The binder, a 120-residue nanobody, covers a helix near the C-terminus of a PH domain-containing protein from Bacillaceae, along with the tail that follows it and a strand near the N-terminus. Nothing here has been measured: the structures, and every effect on binding, are a model's predictions.

Target sequence: MLISHPYIKVNRKIMNNEQHLIEIEENLVLYKDKVISASDYFHLQDVLDMSFKSISGDSGFLYLHTNRGVFSFHTKTNPVEFIHFYHHLKEKR

Starting nanobody: QVQLQESGGGLVQAGGSLRLSCAASGRIDSNALFAWFRQTPGKEREFVAAIGMKSGFTLYADSVKGRLTISRGNAKNTVSLQMNVLKPDDTAVYYCAAYTYINNRYYRYWGQGTQVTVSS

Backbone model:
Amino acid sequence: MLISHPYIKVNRKIMNNEQHLIEIEENLVLYKDKVISASDYFHLQDVLDMSFKSISGDSGFLYLHTNRGVFSFHTKTNPVEFIHFYHHLKEKR
Amino acid sequence: QVQLQESGGGLVQAGGSLRLSCAASGRIDSNALFAWFRQTPGKEREFVAAIGMKSGFTLYADSVKGRLTISRGNAKNTVSLQMNVLKPDDTAVYYCAAYTYINNRYYRYWGQGTQVTVSS
Repeated sequence: MLISHPYIKVNRKIMNNEQHLIEIEENLVLYKDKVISASDYFHLQDVLDMSFKSISGDSGFLYLHTNRGVFSFHTKTNPVEFIHFYHHLKEKR
Repeated sequence: QVQLQESGGGLVQAGGSLRLSCAASGRIDSNALFAWFRQTPGKEREFVAAIGMKSGFTLYADSVKGRLTISRGNAKNTVSLQMNVLKPDDTAVYYCAAYTYINNRYYRYWGQGTQVTVSS
């Protein structure tokens, strides 16, 4: 593991026969050869770009642009440092 | 536009220590990544160490095996590389690099380099 960045994942939970949307903090994790989320595994070569769109202050969405489409991650803290480590790995290769 | 200036290079005997410094001028975001690379003549430039300026998270090349330590400097937008137990193989020009995100664009800047020579 090189670096991680937290994101918010929404889960559906049933309590008292009612559906509730529960926010859970997960980590996006960068390795030398891969990026891993709670739900997905990406070979680093298949992640073509990373970008961030701020919505309010430091909060917004981190996007992985991959050969299988775009994957979005809701972040509460600015992920630009994480993206810099990703760029470092891609340029190193 | 960013300018990087390395300092602290020189001649040292094997087993000795040096401390390199890199200071950035110009517009740098608080989430910048600073890195050290090195190059010997006839070889490709190789990564040495990197540090995230916001988190302080560090990354090292395997070749330096805990002998080199990158840290944030006391002055704004400054990093240092503490080099201990130096070996002749550490002889190289050491370059500072900075990764920045300004006006929705990603940039990488390079310094001019500082020579480190380790004698046997």

Residues are numbered sequentially along each chain, not by an antibody scheme. Each candidate is made from the running best and compared with it.

Q: The binder's CDR2 residue Phe57 rests against the target's Leu2, Ile3 and Phe85. What does F57I do?

A: The predicted effect is positive, and this candidate becomes the running best. Ile57 keeps the target's Ile3 and Phe85 but leaves Leu2. A smaller side chain may fit between strand and helix more comfortably than a ring.

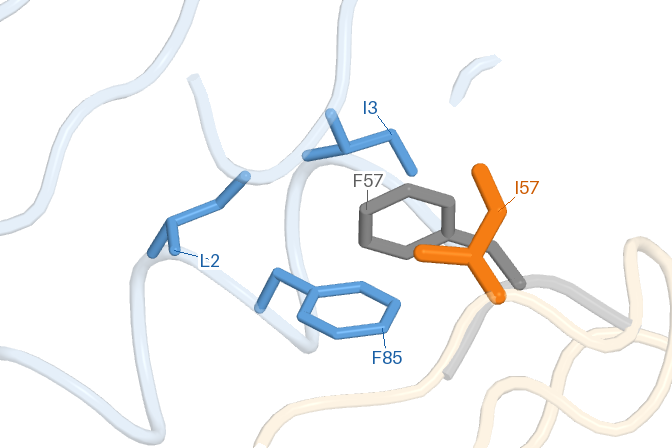
F57I beside the target's Leu2, Ile3 and Phe85, with the old side chain gray, the new one orange and target residues blue. The close-ups each come from a single predicted structure, whose polar contacts are dashed; the text goes by what most predictions agree on, which may be fewer bonds.

Q: In the binder's CDR3, Tyr99 lies against the target's His84, His87 and His88, and hydrogen-bonds to His88. How does Y99F fare?

A: It has a strongly negative predicted effect. Phe99 retains only His84. The binder's Leu33 and Arg108 also lose contacts with the target's helix and tail, though its Tyr101 gains a hydrogen bond to the backbone of target Phe52. Removing the hydroxyl seems to change how the ring sits among the histidines, unsettling its neighbours.

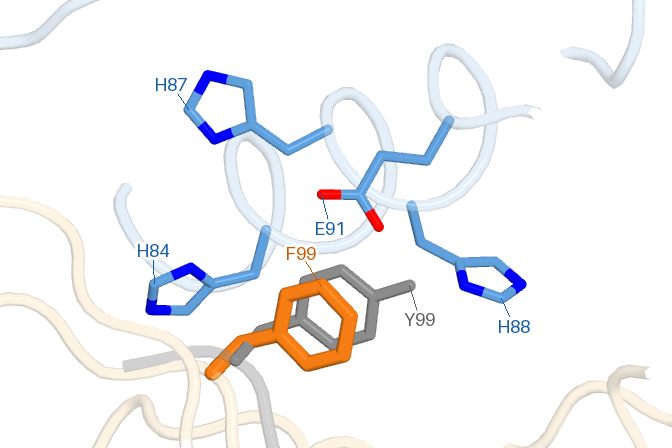
Y99F with the target's His84, His87, His88 and Glu91.

Q: The binder's Tyr106, also in CDR3, touches the target's Ile83, His84 and His87. What follows from Y106V?

A: The predicted effect is neutral, so the running best stands. Val106 gives up Ile83 but keeps both histidines, suggesting that a large ring is dispensable here.

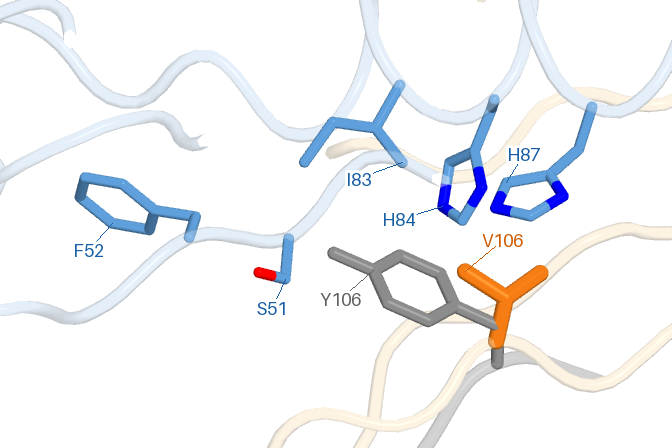
Y106V with the target's Ile83, His84 and His87.

Q: Gly52, in the binder's CDR2, only grazes the target's Glu81 and Phe85. What happens with G52N?

A: The predicted effect is negative, and large. The model finds no reliable placement for the binder, so there are no new contacts to read. Glycine may leave room that a side chain would crowd, or permit a backbone shape the loop needs.

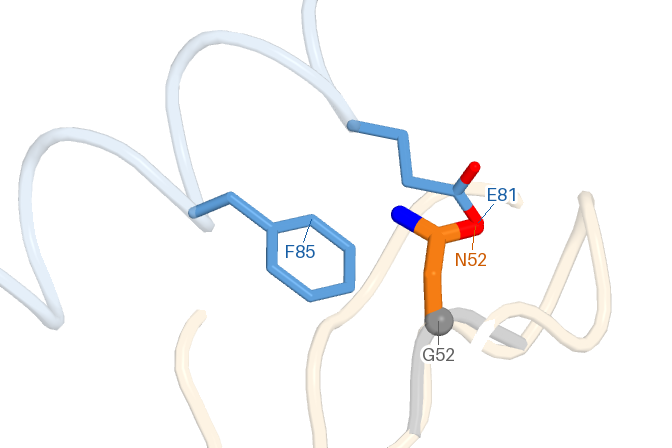
G52N laid onto the earlier design's pose, near the target's Glu81 and Phe85.

Q: What about G52Q, which replaces the same binder glycine beside the target's Glu81 and Phe85?

A: Again the predicted effect is strongly negative, and the complex is uncertain. A longer, more flexible amide does not help, consistent with a lack of space.

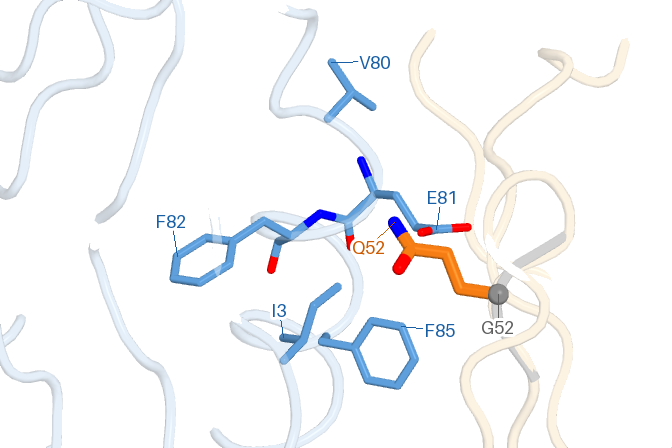
G52Q laid onto the earlier design's pose, near the target's Ile3, Glu81, Phe82 and Phe85.

Q: The binder's Ser55, in CDR2, hydrogen-bonds to the target's Glu81 through both backbone and side chain. How does S55N compare?

A: This replacement has a large negative predicted effect, with no dependable bound arrangement. Asparagine can donate hydrogen bonds too, but serine's short hydroxyl probably meets the carboxylate at a distance that longer side chains cannot match.

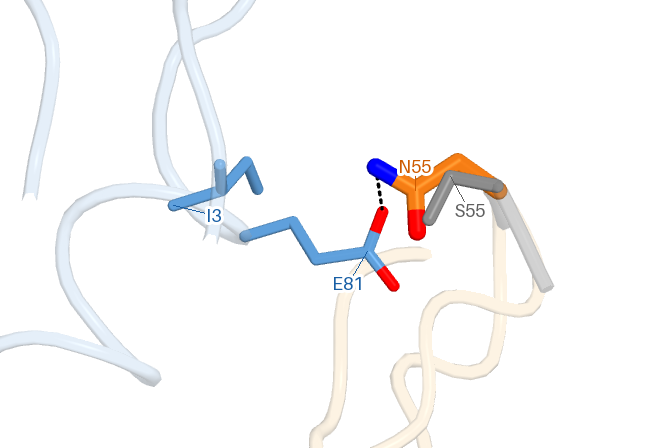
S55N with the target's Ile3 and Glu81.

Q: Leu33, in the binder's CDR1, sits against the target's His84, Phe85 and His88. What does L33F bring?

A: A negative predicted effect. Phe33 touches the same residues, but the binder's Tyr99 loses target His84 and His87, and its Asn31 no longer rests on target Glu81. The bulkier ring may push these neighbours off the helix.

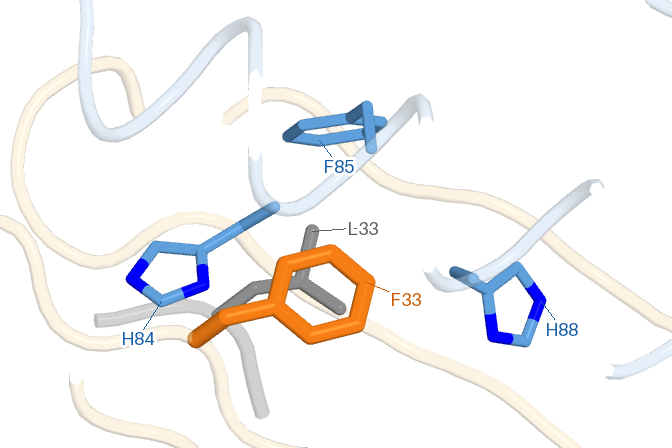
L33F with the target's His84, Phe85 and His88.

Q: The binder's CDR1 residue Asn31 touches the target's Val80 and Glu81, while its Tyr99 and Tyr106 cover the target's histidines and Ile83. What do N31H, Y99F and Y106P do together?

A: Their combined predicted effect is negative. His31 adds the target's Asn78, Phe99 contacts only target His84, and Pro106 makes no lasting contact. The binder's Arg108 also stops resting on target Glu91. Y99F is unfavorable alone and so is a suspect, but the share of each replacement is unknown.

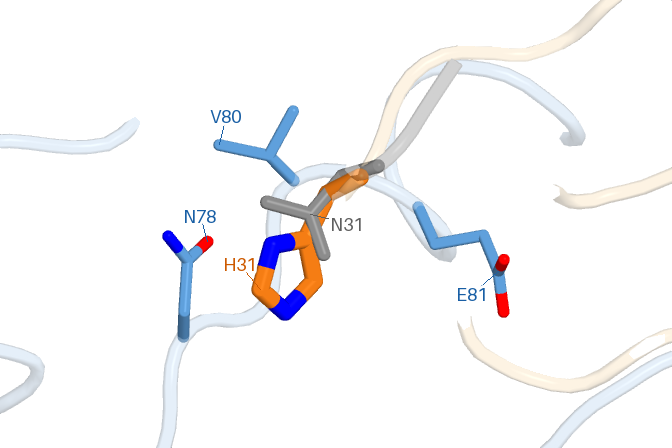
N31H with the target's Asn78, Val80 and Glu81.

Q: The binder's Met53, in CDR2, hydrogen-bonds through its backbone to the target's Glu81. What is the result of M53N?

A: The predicted effect is sharply negative. Asn53 scarcely reaches Glu81, and the binder's Tyr99 loses target His87. Asparagine has the same backbone groups, so methionine's side chain may help hold the loop in position for that bond.

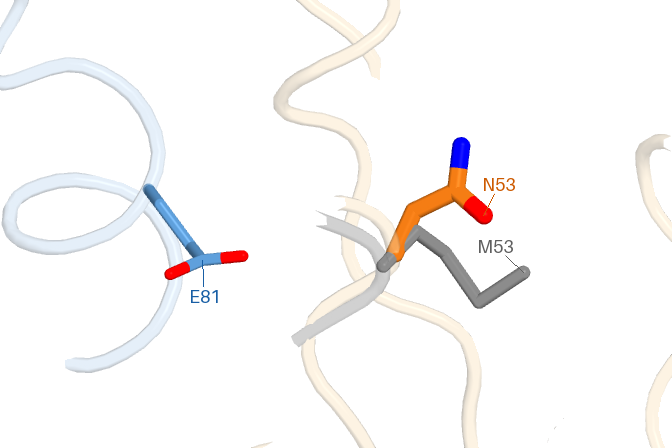
M53N with the target's Glu81.

Q: Leu59, at the end of the binder's CDR2, leans on the target's Leu2. How does L59D turn out?

A: Here the predicted effect is positive, and the replacement joins F57I in the running best. Asp59 still touches Leu2, and adds salt bridges to the target's Lys32 and Lys92 and a hydrogen bond to its His88. Placing a carboxylate between the lysines probably outweighs what is lost: the binder's Leu33 leaves His88, and its Tyr99 no longer hydrogen-bonds there.

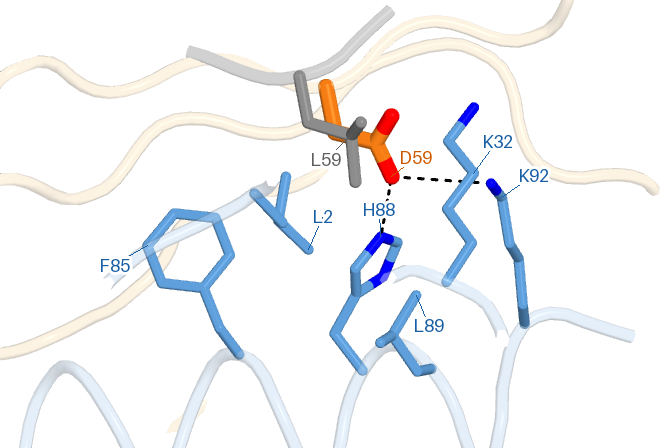
L59D with the target's Leu2, Lys32, His88 and Lys92.

Q: The binder's Thr100, in CDR3, just brushes the target's His84. What does T100R change?

A: The predicted effect is negative. Arg100 gains no contact, while the binder's Asn31, Tyr99 and Tyr106 lose their packing on target Glu81, His87 and His84, respectively. The long, charged side chain may disturb the surrounding loops.

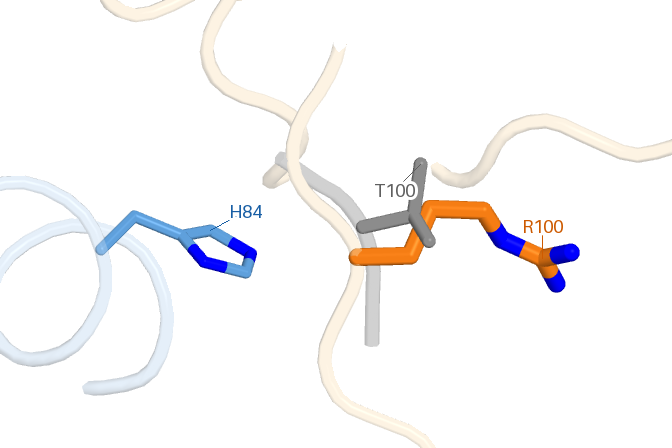
T100R with the target's His84.

Q: In the running best, the binder's Tyr99 lies across the target's His84, His87 and His88. How does Y99T do?

A: Its predicted effect is negative. Thr99 reaches only His84. The binder's Tyr106 and Tyr107 pick up target His88, but its Arg108 loses the salt bridge to target Glu91. Like phenylalanine, threonine fails to span the histidines, suggesting that ring and hydroxyl are useful together.

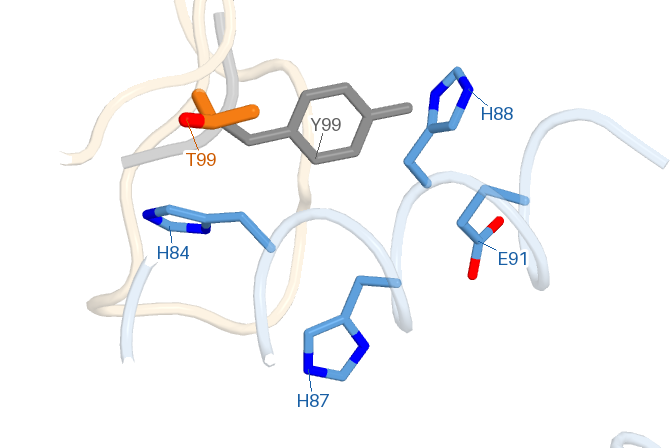
Y99T with the target's His84, His87, His88 and Glu91.

Q: The binder's Leu33 now touches the target's His84 and Phe85. What comes of L33I?

A: The predicted effect is about nil, and the replacement is not kept. Ile33 adds the target's His88, and the binder's Phe37 and Ile57 reach target Lys92 and Leu2, with no net benefit. The site appears to accept either aliphatic side chain of this size.

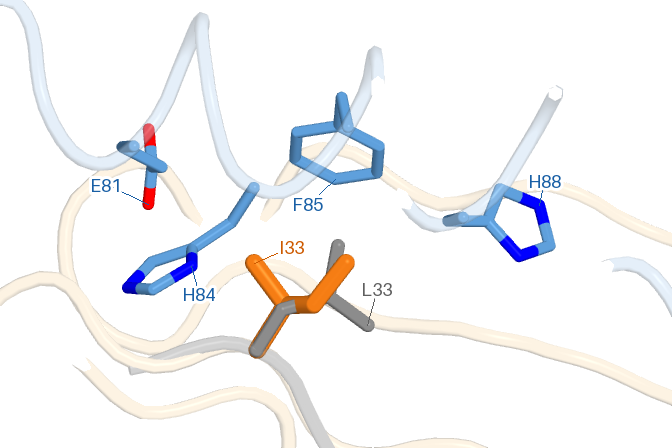
L33I with the target's Glu81, His84, Phe85 and His88.

Q: The binder's Asn31 rests on the target's Val80 and Glu81, its Ser55 bonds to Glu81, and its Ile57 touches target Ile3 and Phe85. What do N31Y, S55Y and I57L do together?

A: The predicted effect is heavily negative. Tyr31 adds the target's Asn78 and His84, and Leu57 keeps the same partners. Tyr55, however, merely lies against Glu81: its hydrogen bonds are gone, as is the one from the backbone of binder Lys54. The binder's Tyr99 also loses target His84 and His87. The broken Glu81 network is a plausible cause, in keeping with S55N, though this candidate cannot isolate it.

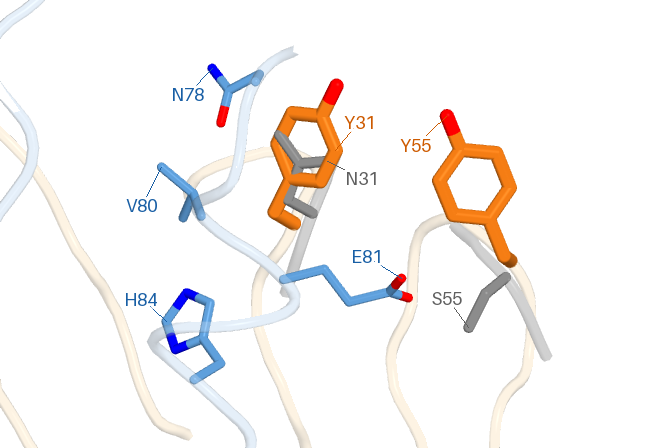
N31Y and S55Y with the target's Asn78, Val80, Glu81 and His84.

Q: The binder's Asn31 touches the target's Val80 and Glu81, its Ile57 meets target Ile3 and Phe85, and its Thr100 grazes target His84. What do N31G, I57N and T100V do together?

A: Together they have a positive predicted effect, and all three enter the running best. Asn57 stays on Phe85 and hydrogen-bonds to the backbone of target Leu2, while Gly31 and Val100 hardly meet the target. The binder's Leu33 regains target His88, and its Phe37 reaches target Lys92. An amide may suit the exposed backbone of the strand, but no single replacement can be credited.

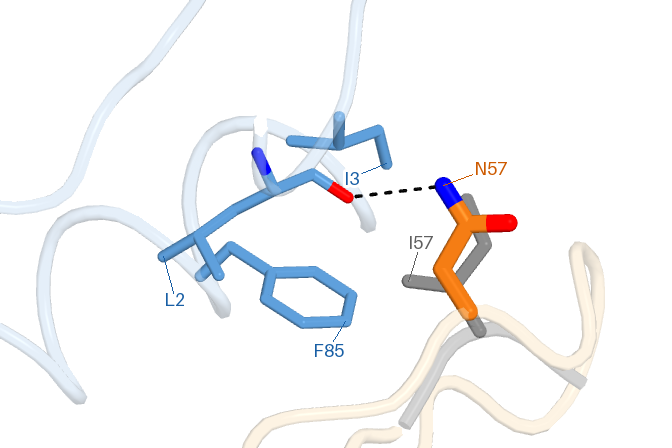
I57N with the target's Leu2, Ile3 and Phe85.

Q: The binder's Gly52 still sits lightly by the target's Glu81 and Phe85. What does G52E do?

A: The predicted effect is strongly negative, and the binder cannot be placed with confidence. Repulsion from Glu81 may contribute, but the neutral amides fare poorly too, so crowding or backbone strain is the likelier common cause.

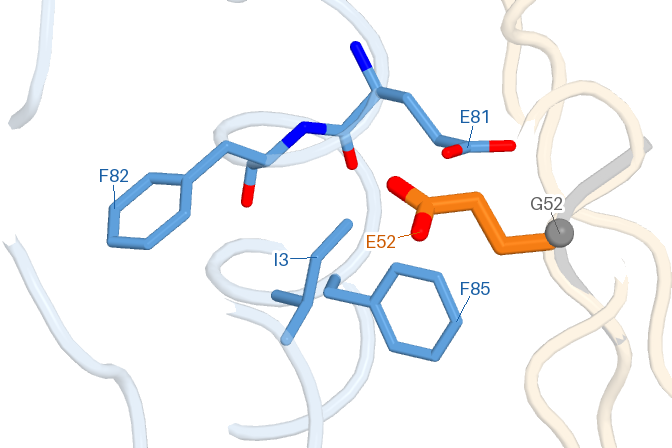
G52E laid onto the earlier design's pose, near the target's Ile3, Glu81, Phe82 and Phe85.

The best design overall carries N31G, F57N, L59D and T100V. It is predicted to be far better than the start, with a confidently modelled interface.

Final nanobody: QVQLQESGGGLVQAGGSLRLSCAASGRIDSGALFAWFRQTPGKEREFVAAIGMKSGNTDYADSVKGRLTISRGNAKNTVSLQMNVLKPDDTAVYYCAAYVYINNRYYRYWGQGTQVTVSS

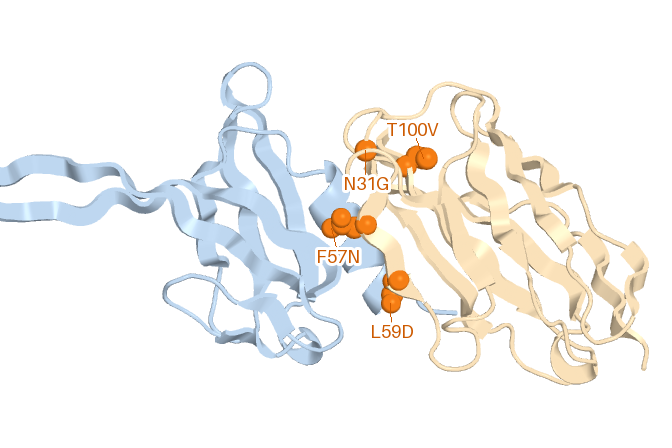
The final complex, with the target pale blue, the binder pale orange and side chains that differ from the start shown as orange spheres.

The predictions favor a binder that holds the target's Glu81 with backbone hydrogen bonds from positions 53 to 55, keeping Gly52, Met53 and Ser55. Along the target's histidine-rich helix, they favor tyrosine at binder position 99 and leucine or isoleucine at 33, while 106 tolerates valine. At the target's N-terminal strand, isoleucine at binder position 57 does better than phenylalanine, and asparagine serves in combination with Gly31 and Val100. Charges are best matched, with the binder's Asp59 facing target Lys32 and Lys92, and its Arg108 facing target Glu91. The predictions argue against adding a side chain at binder position 52, enlarging 33 or 55, putting arginine at 100, or otherwise loosening the hold on the target's Glu81 and histidines.